An aspartate near the end of a helix marks this site on a C_GCAxxG_C_C family protein from Nitrospirota, with a serine-bearing loop to one side and a glycine-bearing loop to the other. Across it lies a 73-residue helical minibinder. All structures and shifts in binding described here are computed, and none has been checked by experiment.

Target: MSVNRVDDVLSLFKKGFNCAQSLLAVYGNELGIEYGTALKLASTFGGGIARKGDTCGAVTGALMVIGLKFGTADVKNKASSARTYELSREFIKRFQARNSSTICRDLLGFDISLKDKLEAEESKKIFTQCPAYVKDAADILEEIL

Starting binder: MSAAERRAALIAEAKALLAELYAARIEKGWMSDSPGERRESMERRERNIDETDEKDLRPLRDRLRALIALVRQ

The predicted pose of the binder on its target:
């Protein structure tokens, strides 16, 4: 059921996994990637790609899921490649429509590379915004996959 | 109100809420960005709002209101 997957993603995020890990582990596992492998693979996309505040981990995590389902390992399969990019652009469009951006710094209002200069309580408040973005990504994946 | 007028009103409202969100973040001390970076961020998002279909502008408005409330807690 689609609701169970979205809840599972949010549960992993609540446990402390980043947005990309949470999405890839839940959706990727259904697509044949072992949970631990998915968590490791996605781990560097947190904090807007390695905590640089660039593209949100909810976006990069979802794009990895789309690639896993629709992508091709065959360089000559141009139809599959074109389809995968089309769906990826559609995901980005829908995410931007809901949030006006895909960029971590925009979405949080904070440059996460400066996180260590905040007190712990202030840092927690900034990240209370993230569940909404993770949920948006999961919801869009339920529409696309 | 015509469809074009309704869409323009929703765009104006979303942009006003975006400005309010950024003001709330500044007020709370979430100002990690320089004024220049913040201006670029807002302009980028405003262009995205300009390109957003009417059906998506109402959910965007609701998201911005929810974020403002969250920041101000």
């Amino acid at each position: 059921m689609s609701v169970n997957r979205v809840d599972d993603v949010l549960s992993l995020f609540k446990k402390g996994f980043n947005c990309a890990q949470s999405l890839l582990a839940v959706y990727g596992n259904e697509l044949g990637i072992e949970y631990g492998t998915a968590l490791k693979l996605a781990s560097t996309f947190g904090g807007g790609i390695a905590r640089k505040g660039d593209t949100c981990g909810a976006v990069t995590g979802a794009l990895m899921v789309i690639g896993l389902k629709f992508g091709t390992a065959d360089v000559k399969n141009k139809a599959s490649s074109a389809r995968t990019y089309e769906l990826s652009r559609e995901f980005i469009k829908r995410f931007q429509a809901r949030n006006s951006s895909t960029i971590c710094r925009d979405l949080l209002g904070f440059d996460i590379s400066l996180k260590d200069k905040l007190e712990a309580e202030e840092s927690k408040k900034i990240f209370t915004q993230c569940p909404a973005y993770v949920k948006d990504a999961a919801d869009i994946l339920e529409e696309i996959l | 109100m015509s469809a074009a007028e309704r869409r323009a009103a929703l765009i104006a409202e979303a942009k006003a809420l975006l400005a309010e969100l950024y003001a709330a973040r500044i007020e709370k001390g979430w100002m990690s960005d320089s004024p220049g970076e913040r201006r670029e961020s807002m302009e980028r998002r405003e262009r995205n709002i300009d390109e957003t279909d009417e059906k998506d502008l109402r959910p965007l408005r609701d998201r911005l209101r929810a974020l403002i409330a969250l920041v101000r807690q």

That aspartate is the target's Asp106, and the binder's second helix sits against it. Each candidate is made from the parent, meaning the best design so far, and its substitutions are kept only if it comes out ahead.

We begin with R63K in the binder's third helix, where Arg63 hydrogen-bonds to target Asn99 and forms a salt bridge with Asp136. Predicted affinity is essentially unchanged, so the arginine stays. Lysine keeps both interactions and also touches target Ala132, suggesting that either cation serves.

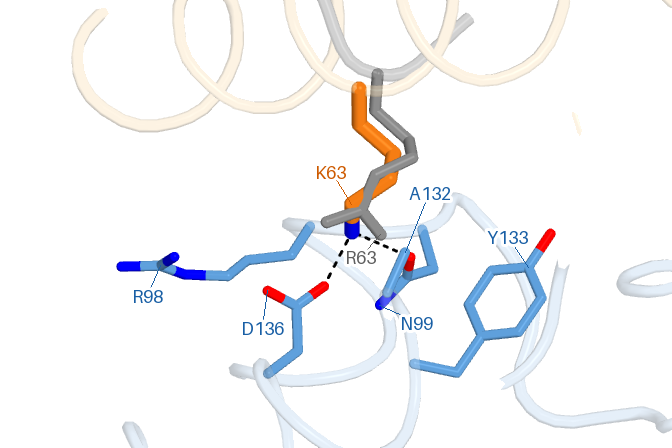
R63K near target Asn99 and Asp136, with the old side chain gray, the new one orange and target residues blue. Each close-up shows one of several predicted models, with close polar atoms joined by dashes; the description keeps to bonds found in a majority of the models.

In R45H+I49W+L60V, the second helix's Arg45 starts out hydrogen-bonded to target Ser100 and the backbone of Asn99 and Asp106, while binder Ile49 rests on Ser100 and Leu60 on Asn99. The candidate comes out far behind in the prediction. Histidine merely leans on Ser100, tryptophan hardly reaches it, and valine meets target Arg98. The lost hydrogen bonds are a plausible cause, though the substitutions cannot be separated.

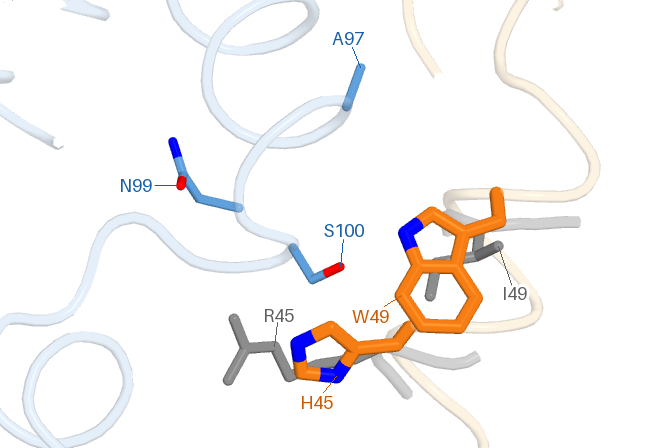
R45H and I49W near target Asn99 and Ser100, with the old binder laid onto the new pose.

N48Q+T52F+R63F replaces an asparagine lying against target Ser100, a loop threonine grazing Ala97, and the arginine paired with Asp136. It is expected to reduce affinity greatly. No reliable placement of the binder emerges, so there are no new contacts to interpret.

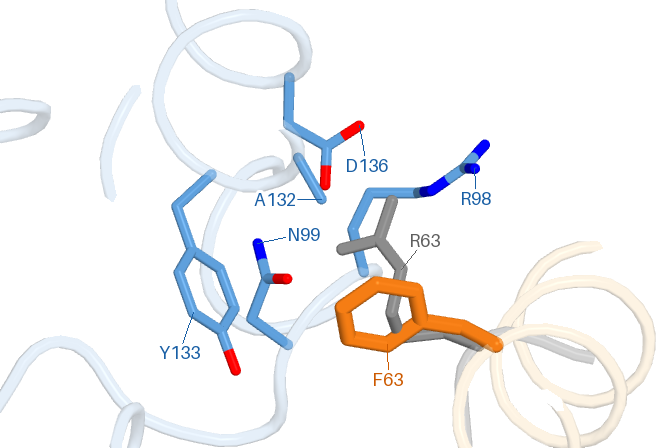
R63F with target Asn99, Tyr133 and Asp136.

K28N changes a first-helix lysine that has no lasting contact with the target. This comes out ahead in the prediction and becomes the parent. Asn28 just brushes target Lys125, which gains a hydrogen bond to the backbone of binder Val71. Removing a positive charge near that lysine may be what helps.

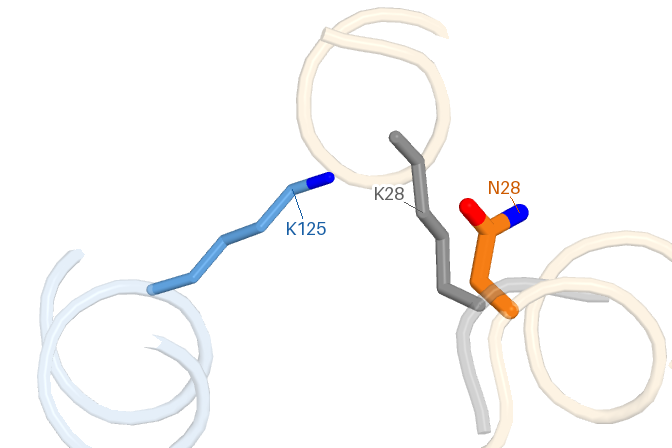
K28N beside target Lys125.

L60I swaps the third-helix leucine resting on target Asn99 for its isomer. A large reduction in affinity is expected. Isoleucine contacts target Ser100 instead; branching close to the backbone may fit poorly here, but so small a shift hardly explains the size of the loss.

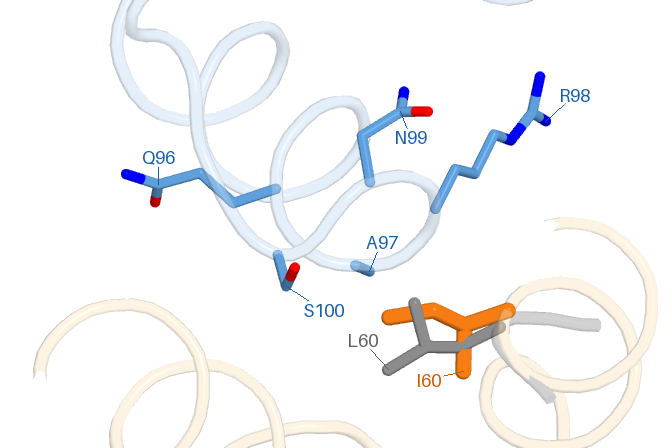
L60I near target Asn99 and Ser100.

R45K keeps the charge of the arginine that bonds to target Ser100 and the Asn99 and Asp106 backbone. The prediction puts it behind. Lysine retains only the Asp106 hydrogen bond, and binder Arg25 loses its own bond to that backbone. The position probably needs the guanidinium group, which donates hydrogen bonds in several directions at once.

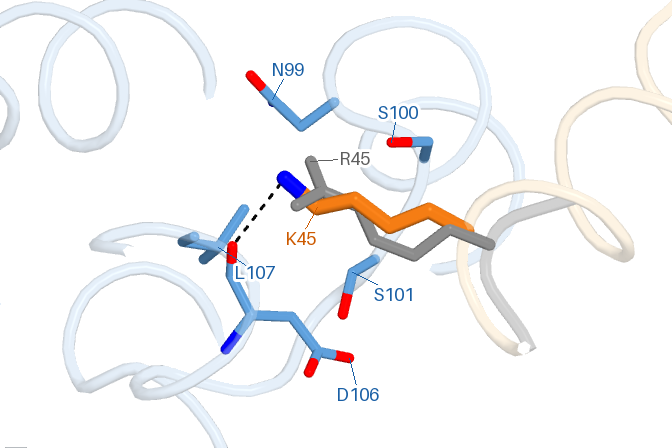
R45K among target Asn99, Ser100 and Asp106.

R25D+N28W+L60E alters the first and third helices. Binder Arg25 hydrogen-bonds to target Gln129 and the Asp106 and Leu107 backbone, Asn28 skims target Lys125, and Leu60 lies on target Asn99. The combination is expected to reduce affinity. The binder docks differently, with Asp25 at target Ser11 and Lys14, Trp28 at Leu10 and Glu60 at Arg5, which suggests that the original site no longer suits it.

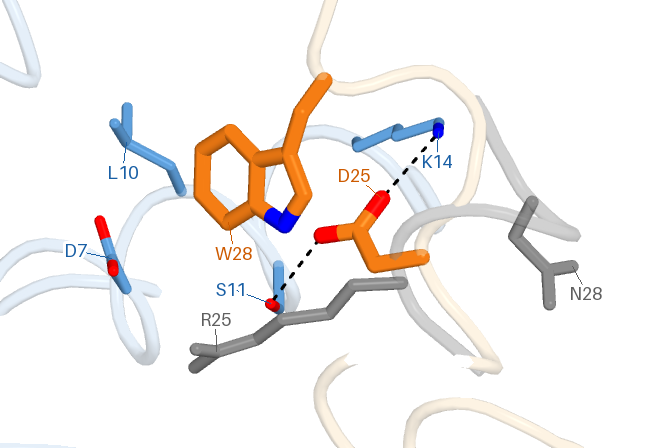
R25D and N28W near target Leu10, Ser11 and Lys14, with the old binder laid onto the new pose.

N48D puts an acid in place of the second-helix amide that hydrogen-bonds to the backbone of target Ser100. It falls behind in the prediction. Aspartate still touches Ser100 but loses the bond, presumably because a carboxylate cannot act as donor, and binder Thr52 slips off target Ala97.

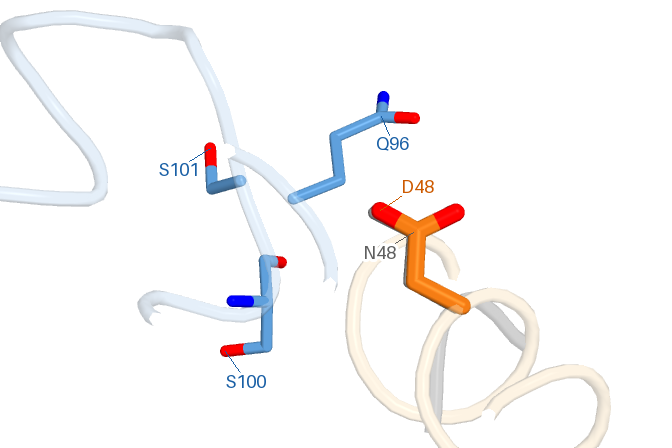
N48D beside target Gln96 and Ser100.

With Y22K, the residue replaced is a first-helix tyrosine only marginally touching target Asp106. The prediction is level with the parent, which is retained. Lysine finds no stable partner, although binder Asn48 picks up target Gln96. Position 22 appears peripheral.

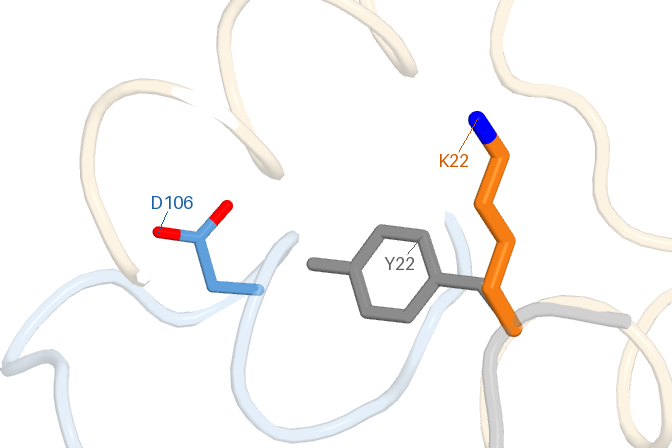
Y22K and target Asp106.

D33L lies in the loop after the binder's first helix, where Asp33 makes glancing contact with target Asp111. It is expected to enhance affinity and is carried forward. Leucine settles against target Arg105, Gly109, Phe110 and Asp111, and binder Ser32 gains a backbone-to-backbone hydrogen bond with Gly109. The likely benefit is a trade of like-charge repulsion for nonpolar packing.

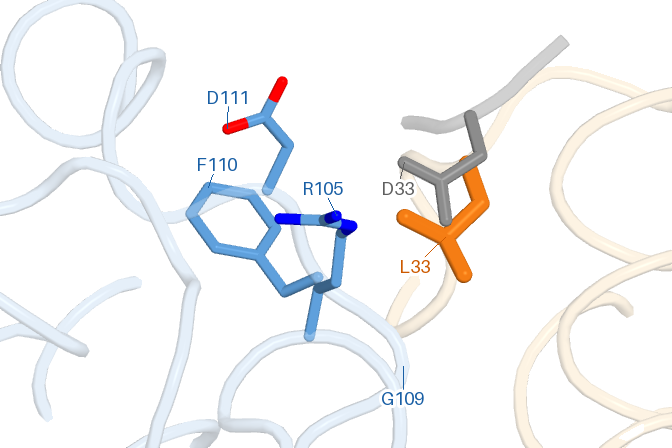
D33L with target Arg105, Gly109, Phe110 and Asp111.

L67F enlarges a third-helix leucine that sits against target Gln129. This candidate comes out behind in the prediction. The ring reaches target Ala132 and Tyr133 as well as Gln129, so the contacts offer no explanation; touching more surface need not mean fitting better.

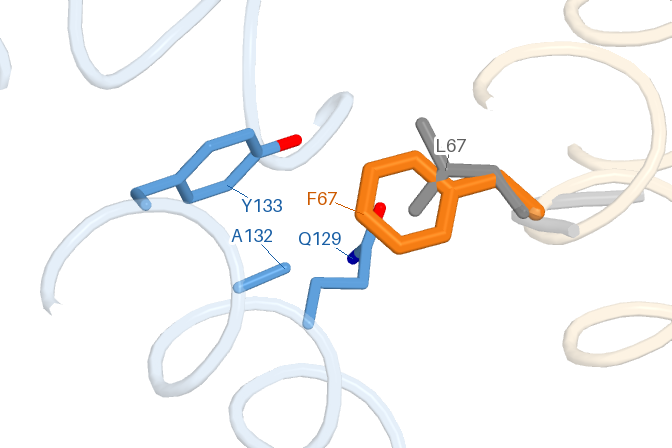
L67F near target Gln129, Ala132 and Tyr133.

Y22F+R45K+I49V changes the tyrosine near target Asp106, the arginine bonded to Asn99, Ser100 and Asp106, and the isoleucine on Ser100. Affinity is expected to drop sharply. Phenylalanine makes no sustained contact, lysine again bonds only to the Asp106 backbone, and valine scarcely reaches Ser100. R45K was unfavorable alone, and thinner packing around Ser100 may compound it.

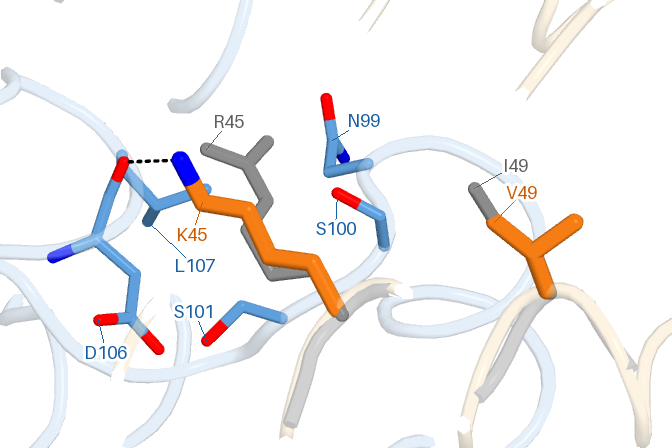
R45K and I49V near target Asn99, Ser100 and Asp106.

A12R+E37Q+K55R places a substitution in each helix. Binder Ala12 and Lys55 have no consistent target contact, while Glu37 lies close to the like charge of target Asp111. The prediction puts this candidate ahead, and all three join the parent. Gln37 lightly touches target Arg105 and Asp111, neither new arginine engages, and the binder's Asn28 backbone bonds to target Lys125. Relief of repulsion is a reasonable guess, but no substitution is isolated.

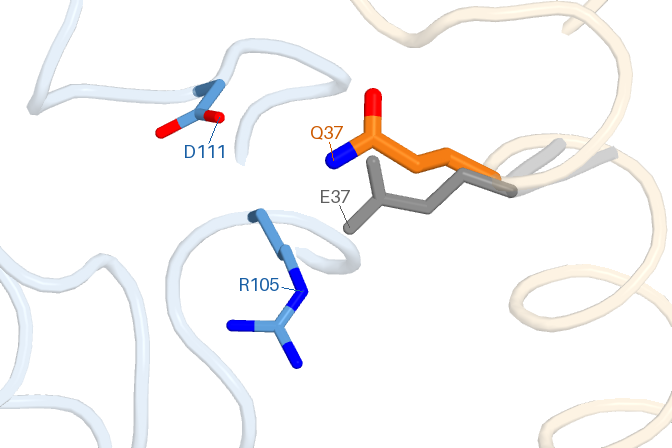
E37Q beside target Arg105 and Asp111.

L60E, now on its own, replaces a leucine covering target Asn99 and Ser100. It is expected to reduce affinity. Glutamate hydrogen-bonds to the side chain and backbone of Ser100 and touches target Arg98, but leaves Asn99. Those bonds may not repay the cost of stripping water from a charged group.

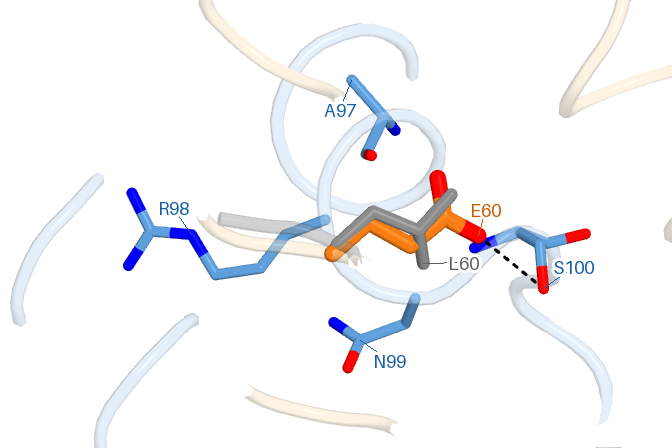
L60E among target Arg98, Asn99 and Ser100.

W30F+L33S+T52Y involves the binder's loops: Trp30 lies across target Lys125, Ile126 and Gln129, Leu33 covers target Arg105 and the Gly109 loop, and Thr52 touches target Ala97. In the prediction it trails by a wide margin. Phenylalanine loses Lys125, serine keeps only a faint contact with Gly109, and binder Ser32 loses its bond there. Tyrosine adds a hydrogen bond to the target's Gln96 backbone, apparently too little to offset the lost packing.

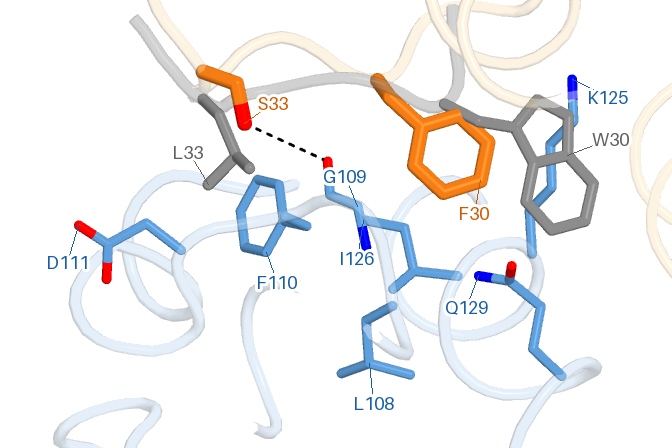
W30F and L33S with target Gly109, Phe110, Lys125 and Ile126.

L33F+T52S+R63K changes that same leucine on the target's Gly109 loop, the threonine on Ala97, and the arginine linking Asn99 and Asp136. Reduced affinity is expected. Phenylalanine misses target Asp111, serine nearly lets go of Ala97, and lysine preserves its predecessor's bonds. Since R63K alone was neutral in an earlier parent, suspicion falls on the other two.

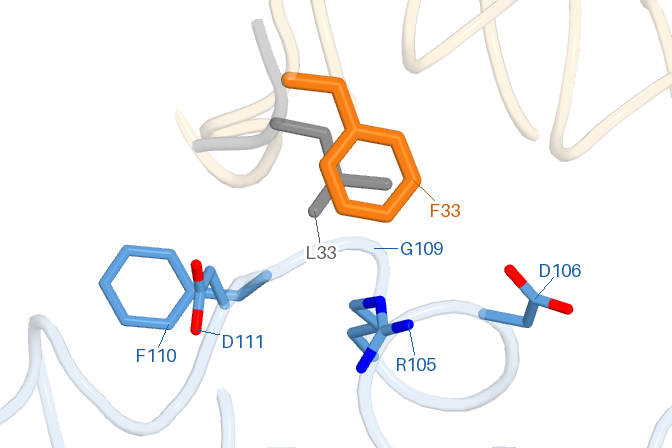
L33F near target Arg105, Gly109 and Phe110.

R25E reverses the charge of the arginine bonded to target Gln129 and the Asp106 and Leu107 backbone. It comes out far behind in the prediction. Glutamate makes none of those bonds and only grazes target Leu108 and Gly109. Carbonyls at the end of a helix welcome a positive donor and would probably repel an acid.

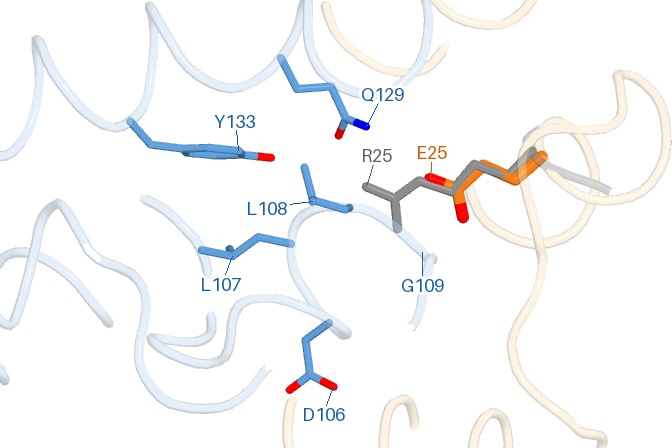
R25E with target Asp106, Leu107, Gly109 and Gln129.

R45A trims the arginine spanning target Asn99, Ser100 and Asp106 to a methyl group. The expected loss of affinity is large. Alanine hardly meets Ser100, and binder Asn48 and Leu60 lose contact with target Gln96 and Ser100, respectively. Arginine seems to seat its neighbors as well as make its own bonds.

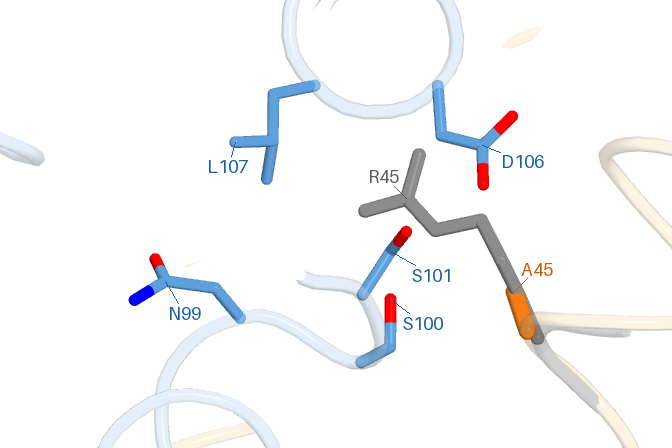
R45A near target Asn99, Ser100 and Asp106.

R44P replaces a second-helix arginine that leans on target Ile103 and forms a salt bridge with Asp106, close to the target's Arg105. The prediction places it far behind. No dependable bound arrangement is found; proline cannot make the salt bridge and probably distorts the helix too.

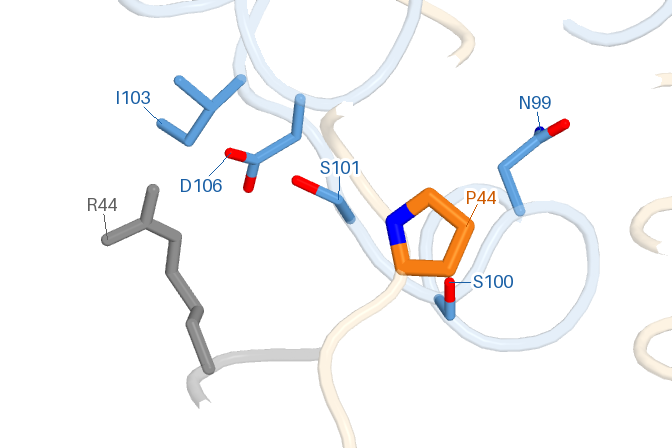
R44P near target Ile103 and Asp106, with the variant laid onto the earlier design's pose.

The best design overall carries A12R+K28N+D33L+E37Q+K55R. It comes out far ahead of the start in the prediction, with a confidently modelled interface.

Its sequence: MSAAERRAALIREAKALLAELYAARIENGWMSLSPGQRRESMERRERNIDETDERDLRPLRDRLRALIALVRQ

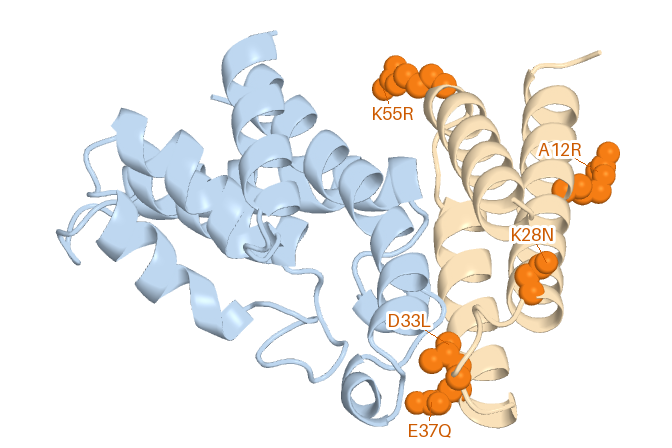
The whole final complex, with the target pale blue, the binder pale orange and side chains that differ from the start as orange spheres.

The predictions favor a binder that surrounds target Asp106 with arginines: Arg25 for the backbone at the helix end, Arg44 for the carboxylate, and Arg45 to reach across to Asn99 and Ser100. Lysine falls short at binder position 45, whereas either cation at 63 can pair with target Asp136. Around this polar core they favor leucine at 33 against the target's Gly109 loop, leucine at 60 over Asn99 and Ser100, and a hydrogen-bond donor such as asparagine at 48. Binder Trp30 and Ile49 also look worth keeping, though they were changed only in combinations.

They disfavor acids at binder positions 25, 48 and 60 or facing target Asp111, and lysine at 28 near target Lys125. Shape appears to count as much as charge, since isoleucine at 60, phenylalanine at 67 and proline at 44 are each expected to reduce affinity.